Q: What chemical problem does the chaperone modulatory protein CbpM, from Amorphus, pose for a binder?

A: The site is a largely helical surface where leucines and isoleucines lie among arginines, histidines and acidic residues. A binder has to cover the greasy parts while accommodating their polar neighbors. All structures and outcomes discussed here are computed predictions, plausible but unconfirmed by measurement.

Q: The target sequence is: MSYTEDQVVATVETLSVERLRRWVAEGWIIPATGEAVLTFTEIDVARVRLVCHLTDELDVGEEAVPVILSLLDQVHGLRGELKRLAGAIERQPETVRDAIRRELEPDRTG

The starting design, a 78-residue minibinder, is: DKLTVREFLRFRRRTIEETERRLREAAADRSLSAAELISRRADILAEGQVAIIAAALAVIGGTNLKPVYEYARLRAQQ

The predicted pose of the binder on its target:
């Protein structure tokens, strides 16, 4: 599902087109391009709702918003890198996969 | 409503402990392949970090954490 700019503004309470455009210009929201108009995914809409919440409730939200978004992006980026590593391991011979699995087992001390 | 710093630190400690417990349980699950275990560990680690970030926001001023968790849930589906 994708949303136009007007659809995002209509869906997210307290959002104006001016705020949305500012956040896109600042890089806080990164919609898809390559069509005649900007399009927003469901993930983009959820990120917009998050930014609305952060800016409406935090006294220093404007300076803190990109920091919080960066931390969340780092969490999901690291998750993604681990998922890619798992995929690479899946493509290895069974002997390699089994050896790795054994190394990941809990320590048996005690 | 708003968390104190002391409450945040207690929650963070409990979240780290719960995360470590879940990682040990996953590692002990012999039905998981190496790839499946690493993928499961990635999810467990990310979930713990999101919870800590959400708790930090509750200290700063917000008690409505739904937008953080909704965003995190959708990102985890990618």
């Amino acid at each position: 599902m994708s949303y136009t700019e007007d659809q995002v503004v209509a869906t997210v309470e307290t959002l104006s087109v001016e705020r949305l455009r500012r956040w896109v210009a600042e890089g806080w929201i990164i919609p898809a391009t390559g069509e005649a108009v900007l399009t927003f995914t469901e993930i983009d809409v959820a990120r917009v709702r998050l930014v609305c919440h952060l800016t409406d409730e935090l006294d220093v939200g404007e300076e803190a918003v990109p920091v919080i978004l960066s931390l969340l992006d780092q969490v999901h980026g690291l998750r993604g890198e681990l998922k890619r590593l798992a995929g690479a391991i899946e493509r290895q011979p069974e002997t390699v996969r089994d050896a790795i699995r054994r190394e990941l087992e809990p320590d048996r001390t005690g | 409503d708003k968390l104190t710093v002391r409450e945040f630190l207690r929650f963070r400690r409990r979240t780290i402990e719960e995360t470590e417990r879940r990682l040990r349980e996953a590692a002990a699950d012999r039905s998981l392949s190496a790839a499946e275990l690493i993928s499961r560990r990635a999810d467990i680690l990310a979930e713990g970090q999101v919870a800590i970030i959400a708790a930090a926001l509750a200290v700063i001023g917000g008690t409505n954490l739904k937008p953080v968790y909704e965003y995190a849930r959708l990102r985890a589906q990618q």

How do they meet?

A: The binder's second helix runs along the target from Arg101 to Leu54 and Leu58, and its third lies against target Ile43, Arg47 and Leu50. This design is the first baseline, and any design predicted to beat the baseline replaces it.

Q: Is E17R/A72S better, worse or the same as the baseline for binding the target?

A: Better, by prediction, and both edits carry forward. In the binder's third helix, Ala72 only grazes target His76, whereas Ser72 hydrogen-bonds to it. Position 17, in the first helix, has no lasting target contact with either side chain, and binder Ser39 loses a backbone hydrogen bond to target Lys83. The new hydroxyl may help, but the edits arrive together, so neither can claim the credit.

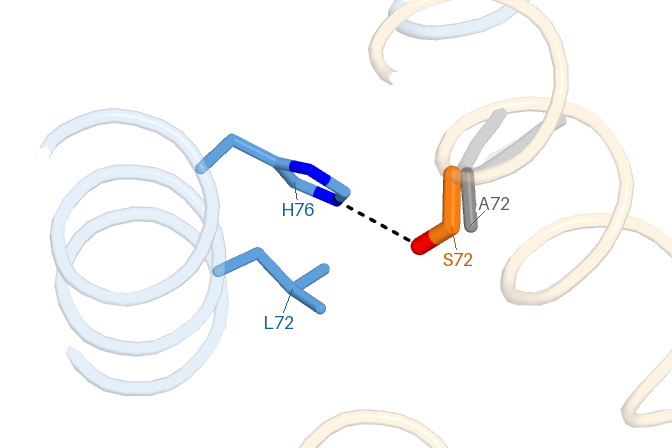
A72S, with the old side chain in gray, the new one in orange, and target Leu72 and His76 in blue. In every panel, a dashed line is a polar contact in that particular model; some don't hold up in repeat predictions, and the text doesn't count them.

Q: Gain, loss or no change from R24S/S39P?

A: A predicted loss, so the baseline stands. Binder position 24 skims target Pro106 either way. In the second helix, Pro39 rests against target Lys83 and Ala86 but lacks serine's hydrogen bond to the lysine, and binder Ala35 loses contact with Ala86. Proline may also strain the helix, though its effect is not isolated.

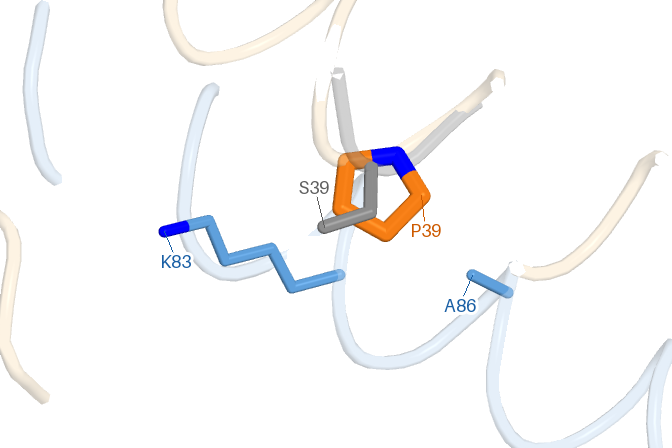
S39P beside target Lys83 and Ala86.

Q: Is the E70V/Y71L design a weaker or stronger partner?

A: Much weaker, the model suggests, and it is dropped. Binder Tyr71, in the third helix, nestles among target Ile43, Ala46, Arg47, Leu50 and Leu72, and hydrogen-bonds to Arg47 and Asp73. Leu71 holds none of these contacts. The binder shifts, with Val70 now meeting target Leu58. Losing the ring and its hydroxyl is a likely cause, although E70V may contribute.

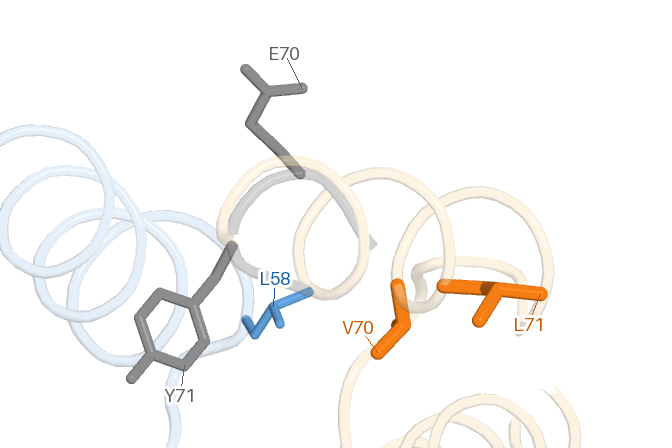
E70V/Y71L with target Leu58, the old binder superimposed on the new pose.

Q: Is L37F/D43S better, worse or the same?

A: Far worse in the prediction, so neither edit stays. Both lie in the second helix. Phe37 meets target Arg101 and Leu104 just as leucine does, while Ser43 gives up aspartate's salt bridge to target Lys83. Binder Ser39 also loses its hold on that lysine. The missing charge could explain the result, but so could the bulkier ring.

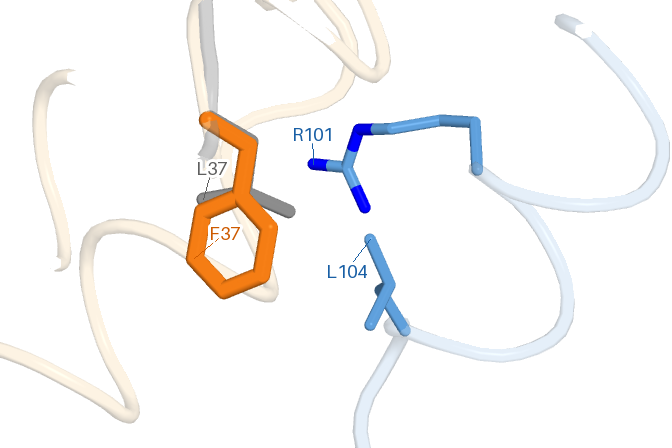
L37F beside target Arg101 and Leu104.

Q: Does R30P bring a gain, a loss or no change?

A: No real change is predicted, and the baseline stays. Arg30, in a binder loop, forms a salt bridge with target Glu105, while proline merely brushes target Arg101. The bridge seems dispensable, as is common where water competes for the charges.

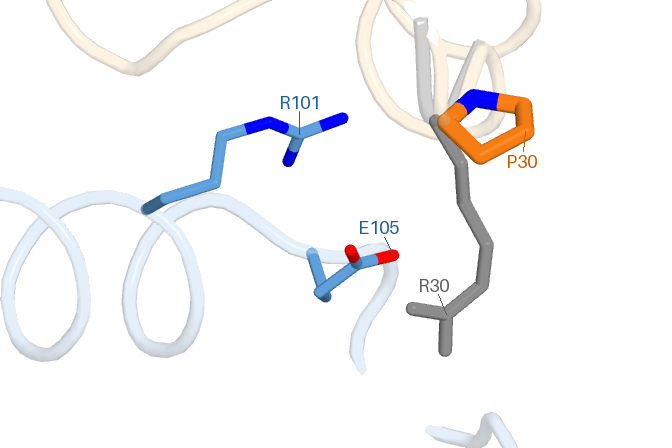
R30P near target Arg101 and Glu105.

Q: Does T63G/N64E make a weaker or stronger partner?

A: Neither, as modelled, so it is not kept. In the loop before the binder's third helix, position 63 has only glancing contact before and after. The backbone hydrogen bond from position 64 moves from target Glu57 to His53. Backbone bonding needs no particular side chain, which may explain the tolerance.

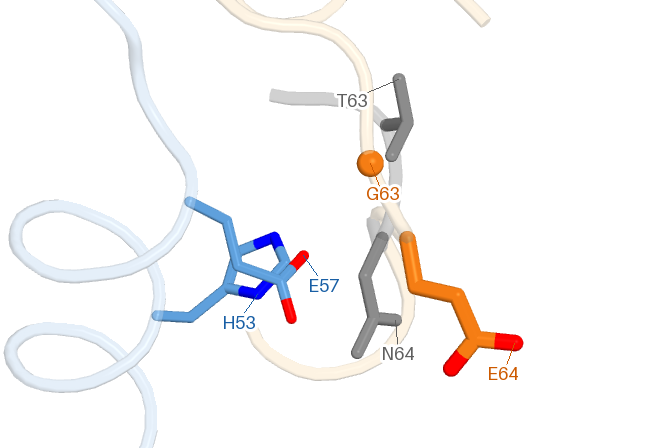
T63G/N64E near target His53 and Glu57.

Q: How does R30M compare with the baseline?

A: It is predicted to bind about the same, and Arg30 stays. Methionine trades the salt bridge for contact along target Arg101 and Glu105. Together with the proline result, this suggests an undemanding loop position.

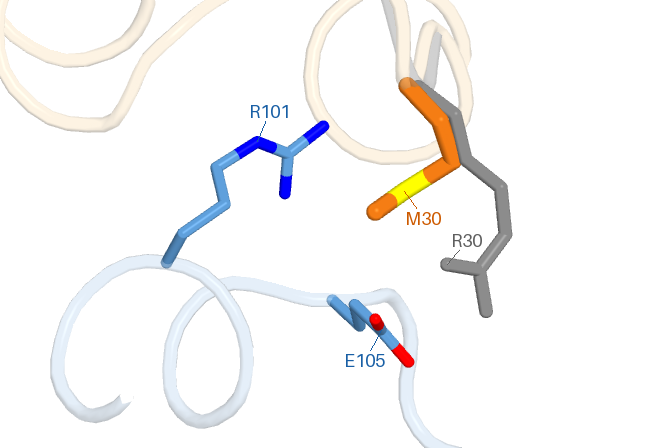
R30M near target Arg101 and Glu105.

Q: Gain, loss or no change from A35P?

A: No appreciable change is computed, so binder Ala35 remains. Both side chains sit against target Ala86 and Glu90. This position is near the start of the second helix, where proline's missing backbone hydrogen usually costs little.

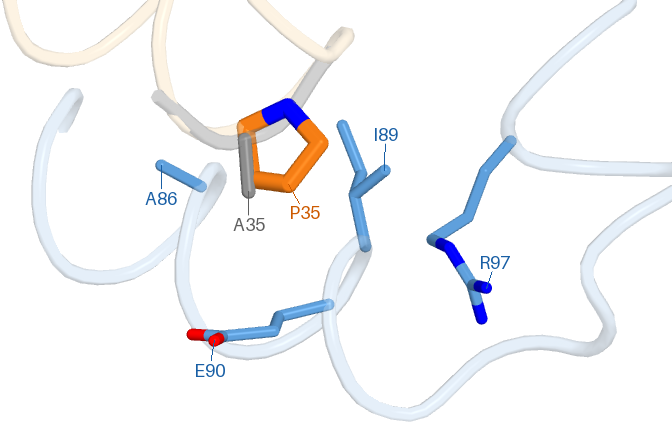
A35P with target Ala86, Ile89, Glu90 and Arg97.

Q: Is the K2Q/T63N design weaker or stronger?

A: Apparently neither, going by the prediction, and the baseline holds. Near the binder's amino terminus, Gln2 replaces lysine's salt bridge to target Asp59 with a faint contact. Loop position 63 stays at the fringe of target Glu57. This charge pair, too, seems to count for little.

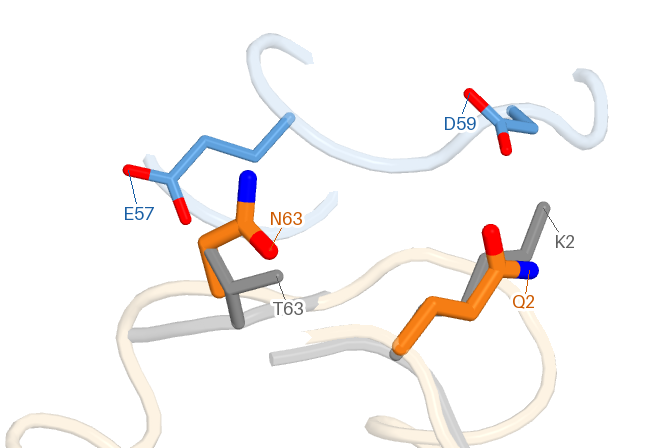
K2Q/T63N with target Glu57 and Asp59.

Q: Is V5R/A51D better, worse or the same as the baseline?

A: Better, as computed, and it becomes the baseline. Neither position 5 in the first helix nor position 51 in the second keeps up any contact with the target, before or after. The contacts do not explain this improvement.

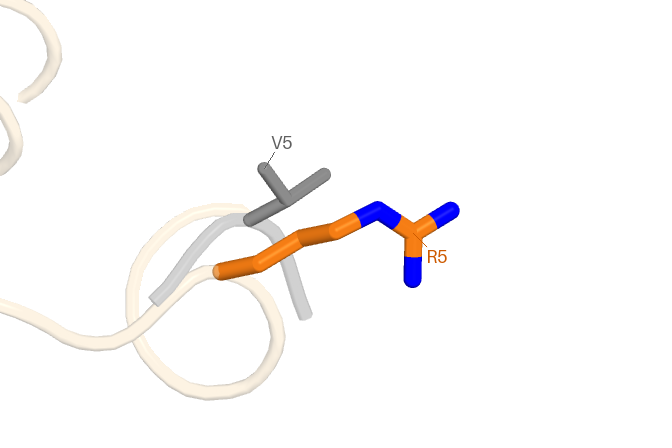
V5R, with no target residue close enough to be drawn.

Q: Is L57N/N64Q a gain, a loss or no change?

A: A large predicted loss, and it is discarded. Binder Leu57, in the second helix, fits against target Leu54, Leu58 and Ile68, which asparagine hardly reaches. A polar amide is probably a poor match for that oily patch. Gln64, however, also loses Asn64's backbone hydrogen bond and close contact with target His53, so the blame may be shared.

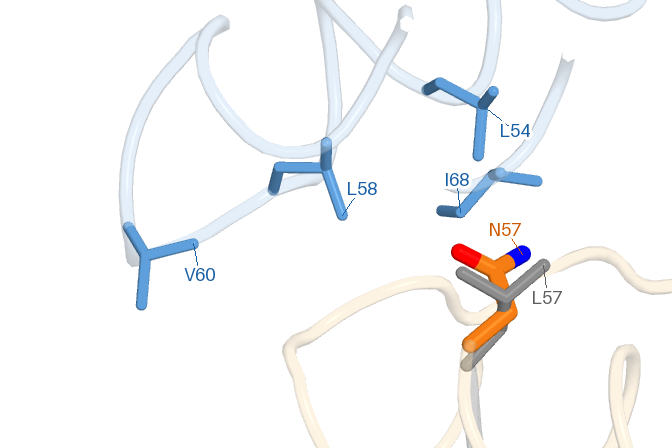
L57N with target Leu54, Leu58, Val60 and Ile68.

Q: Does L57F alone make a weaker or stronger partner?

A: Weaker, the prediction indicates, so leucine stays. Phenylalanine still meets target Leu54, Leu58 and Ile68, but binder Ile53 loses contact with target Leu71, even as binder Ile60 and Val68 gain contacts. The ring may be too bulky to fit without disturbing its neighbors.

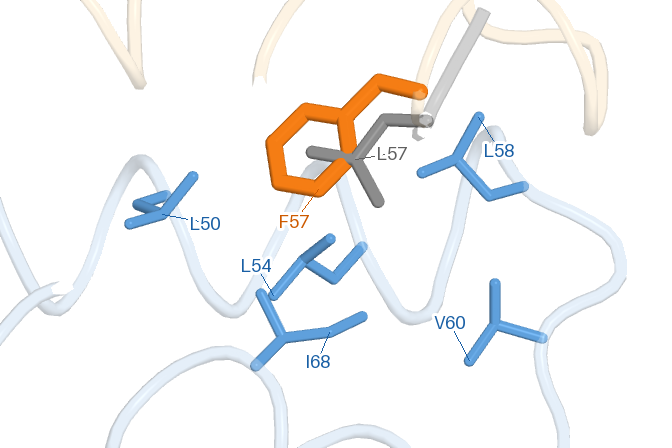
L57F with target Leu50, Leu54, Leu58, Val60 and Ile68.

Q: Better, worse or the same with Y71E?

A: Far worse by prediction, and binder Tyr71 is retained. Glutamate makes a salt bridge with target Arg47, but loses Ile43, Leu50 and Leu72 and puts a negative charge near target Asp73. This edit isolates the position, and suggests that a salt bridge cannot replace tyrosine's broad nonpolar surface and uncharged hydroxyl.

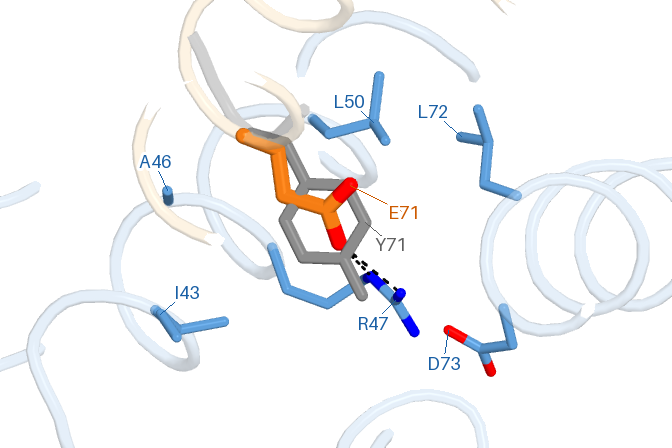
Y71E among target Ile43, Ala46, Arg47, Leu50, Leu72 and Asp73.

Q: Gain, loss or no change from N64G/A76R?

A: A loss in the model, so both are left behind. Gly64 keeps the backbone hydrogen bond to target His53 but no longer lies snugly against it. Arg76, late in the binder's third helix, keeps its backbone bond to target Arg79 and now leans on that residue. A looser loop or neighboring positive charges could be responsible.

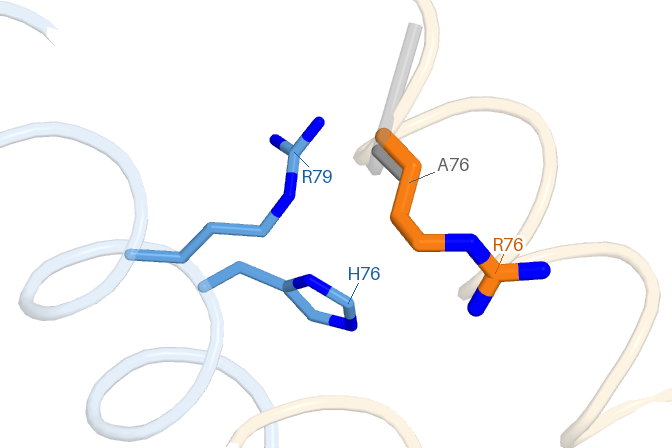
A76R beside target His76 and Arg79.

Q: Is the L57I design a weaker or stronger partner?

A: Stronger, it appears from the model, and it is the new baseline. Ile57 holds target Leu54 and Ile68 while letting go of Leu58, and binder Ile60 now reaches target Val60. Binder Tyr71 and Leu74 lose contact with target Ile43, and Tyr71 loses its hydrogen bond to target Asp73. Isoleucine's shape may suit the patch better, though such mixed changes leave the reason uncertain.

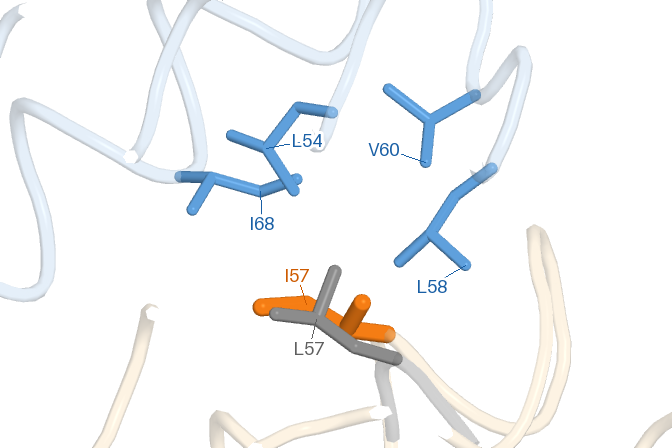
L57I with target Leu54, Leu58, Val60 and Ile68.

Q: Is S39N/S72A better, worse or the same as that baseline?

A: About the same in predicted binding, so both serines stay. Their hydrogen bonds to target Lys83 and His76 disappear, while binder Ala42 gains contact with Lys83. Neither bond seems essential, which cautions against using them to explain the earlier E17R/A72S and R24S/S39P outcomes.

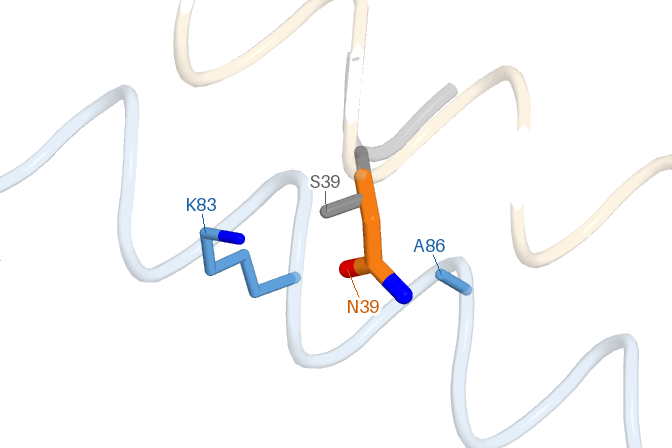
S39N beside target Lys83 and Ala86.

Q: Any gain or loss from I53V?

A: Essentially none is predicted, and Ile53 is kept. In the binder's second helix, valine still reaches target Leu71 and Leu72, so a slightly smaller branched side chain seems sufficient.

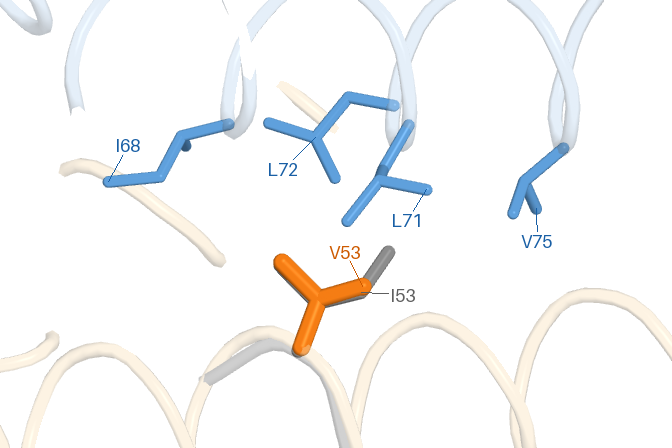
I53V with target Ile68, Leu71, Leu72 and Val75.

Q: Which design comes out best overall?

A: The one carrying V5R/E17R/A51D/L57I/A72S. It is predicted to bind far better than the start, and its interface is modelled with confidence. Its sequence is: DKLTRREFLRFRRRTIRETERRLREAAADRSLSAAELISRRADILAEGQVDIIAAAIAVIGGTNLKPVYEYSRLRAQQ

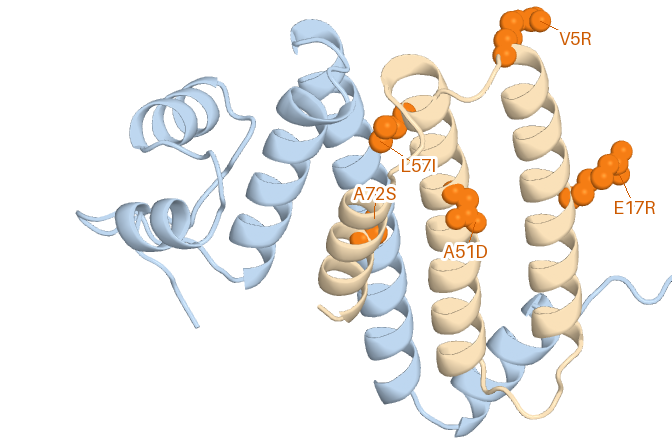
The final complex, with the target in pale blue, the binder in pale orange, and side chains that differ from the start as orange spheres.

Q: What does this target want from a binder?

A: The predictions favor well-fitted nonpolar contact, most clearly at binder positions 71 and 57. Tyrosine at 71 covers target Leu50 and Leu72 while hydrogen-bonding to Arg47. At 57, facing target Leu54 and Ile68, they favor a branched aliphatic side chain, with isoleucine ahead of leucine. Position 53 accepts isoleucine or valine.

They also favor keeping binder Leu37 against target Leu104 and binder Asp43 paired with target Arg79 and Lys83, although those two are only changed together. Arg5 with Asp51, and Arg17 with Ser72, are favored as pairs for unclear reasons. Binder positions 2, 30, 35 and 63 appear tolerant.

The predictions argue against glutamate at 71 and phenylalanine at 57. Less certainly, because the evidence comes from paired edits, they also disfavor leucine at 71, asparagine at 57, proline at 39, and glycine at 64 combined with arginine at 76.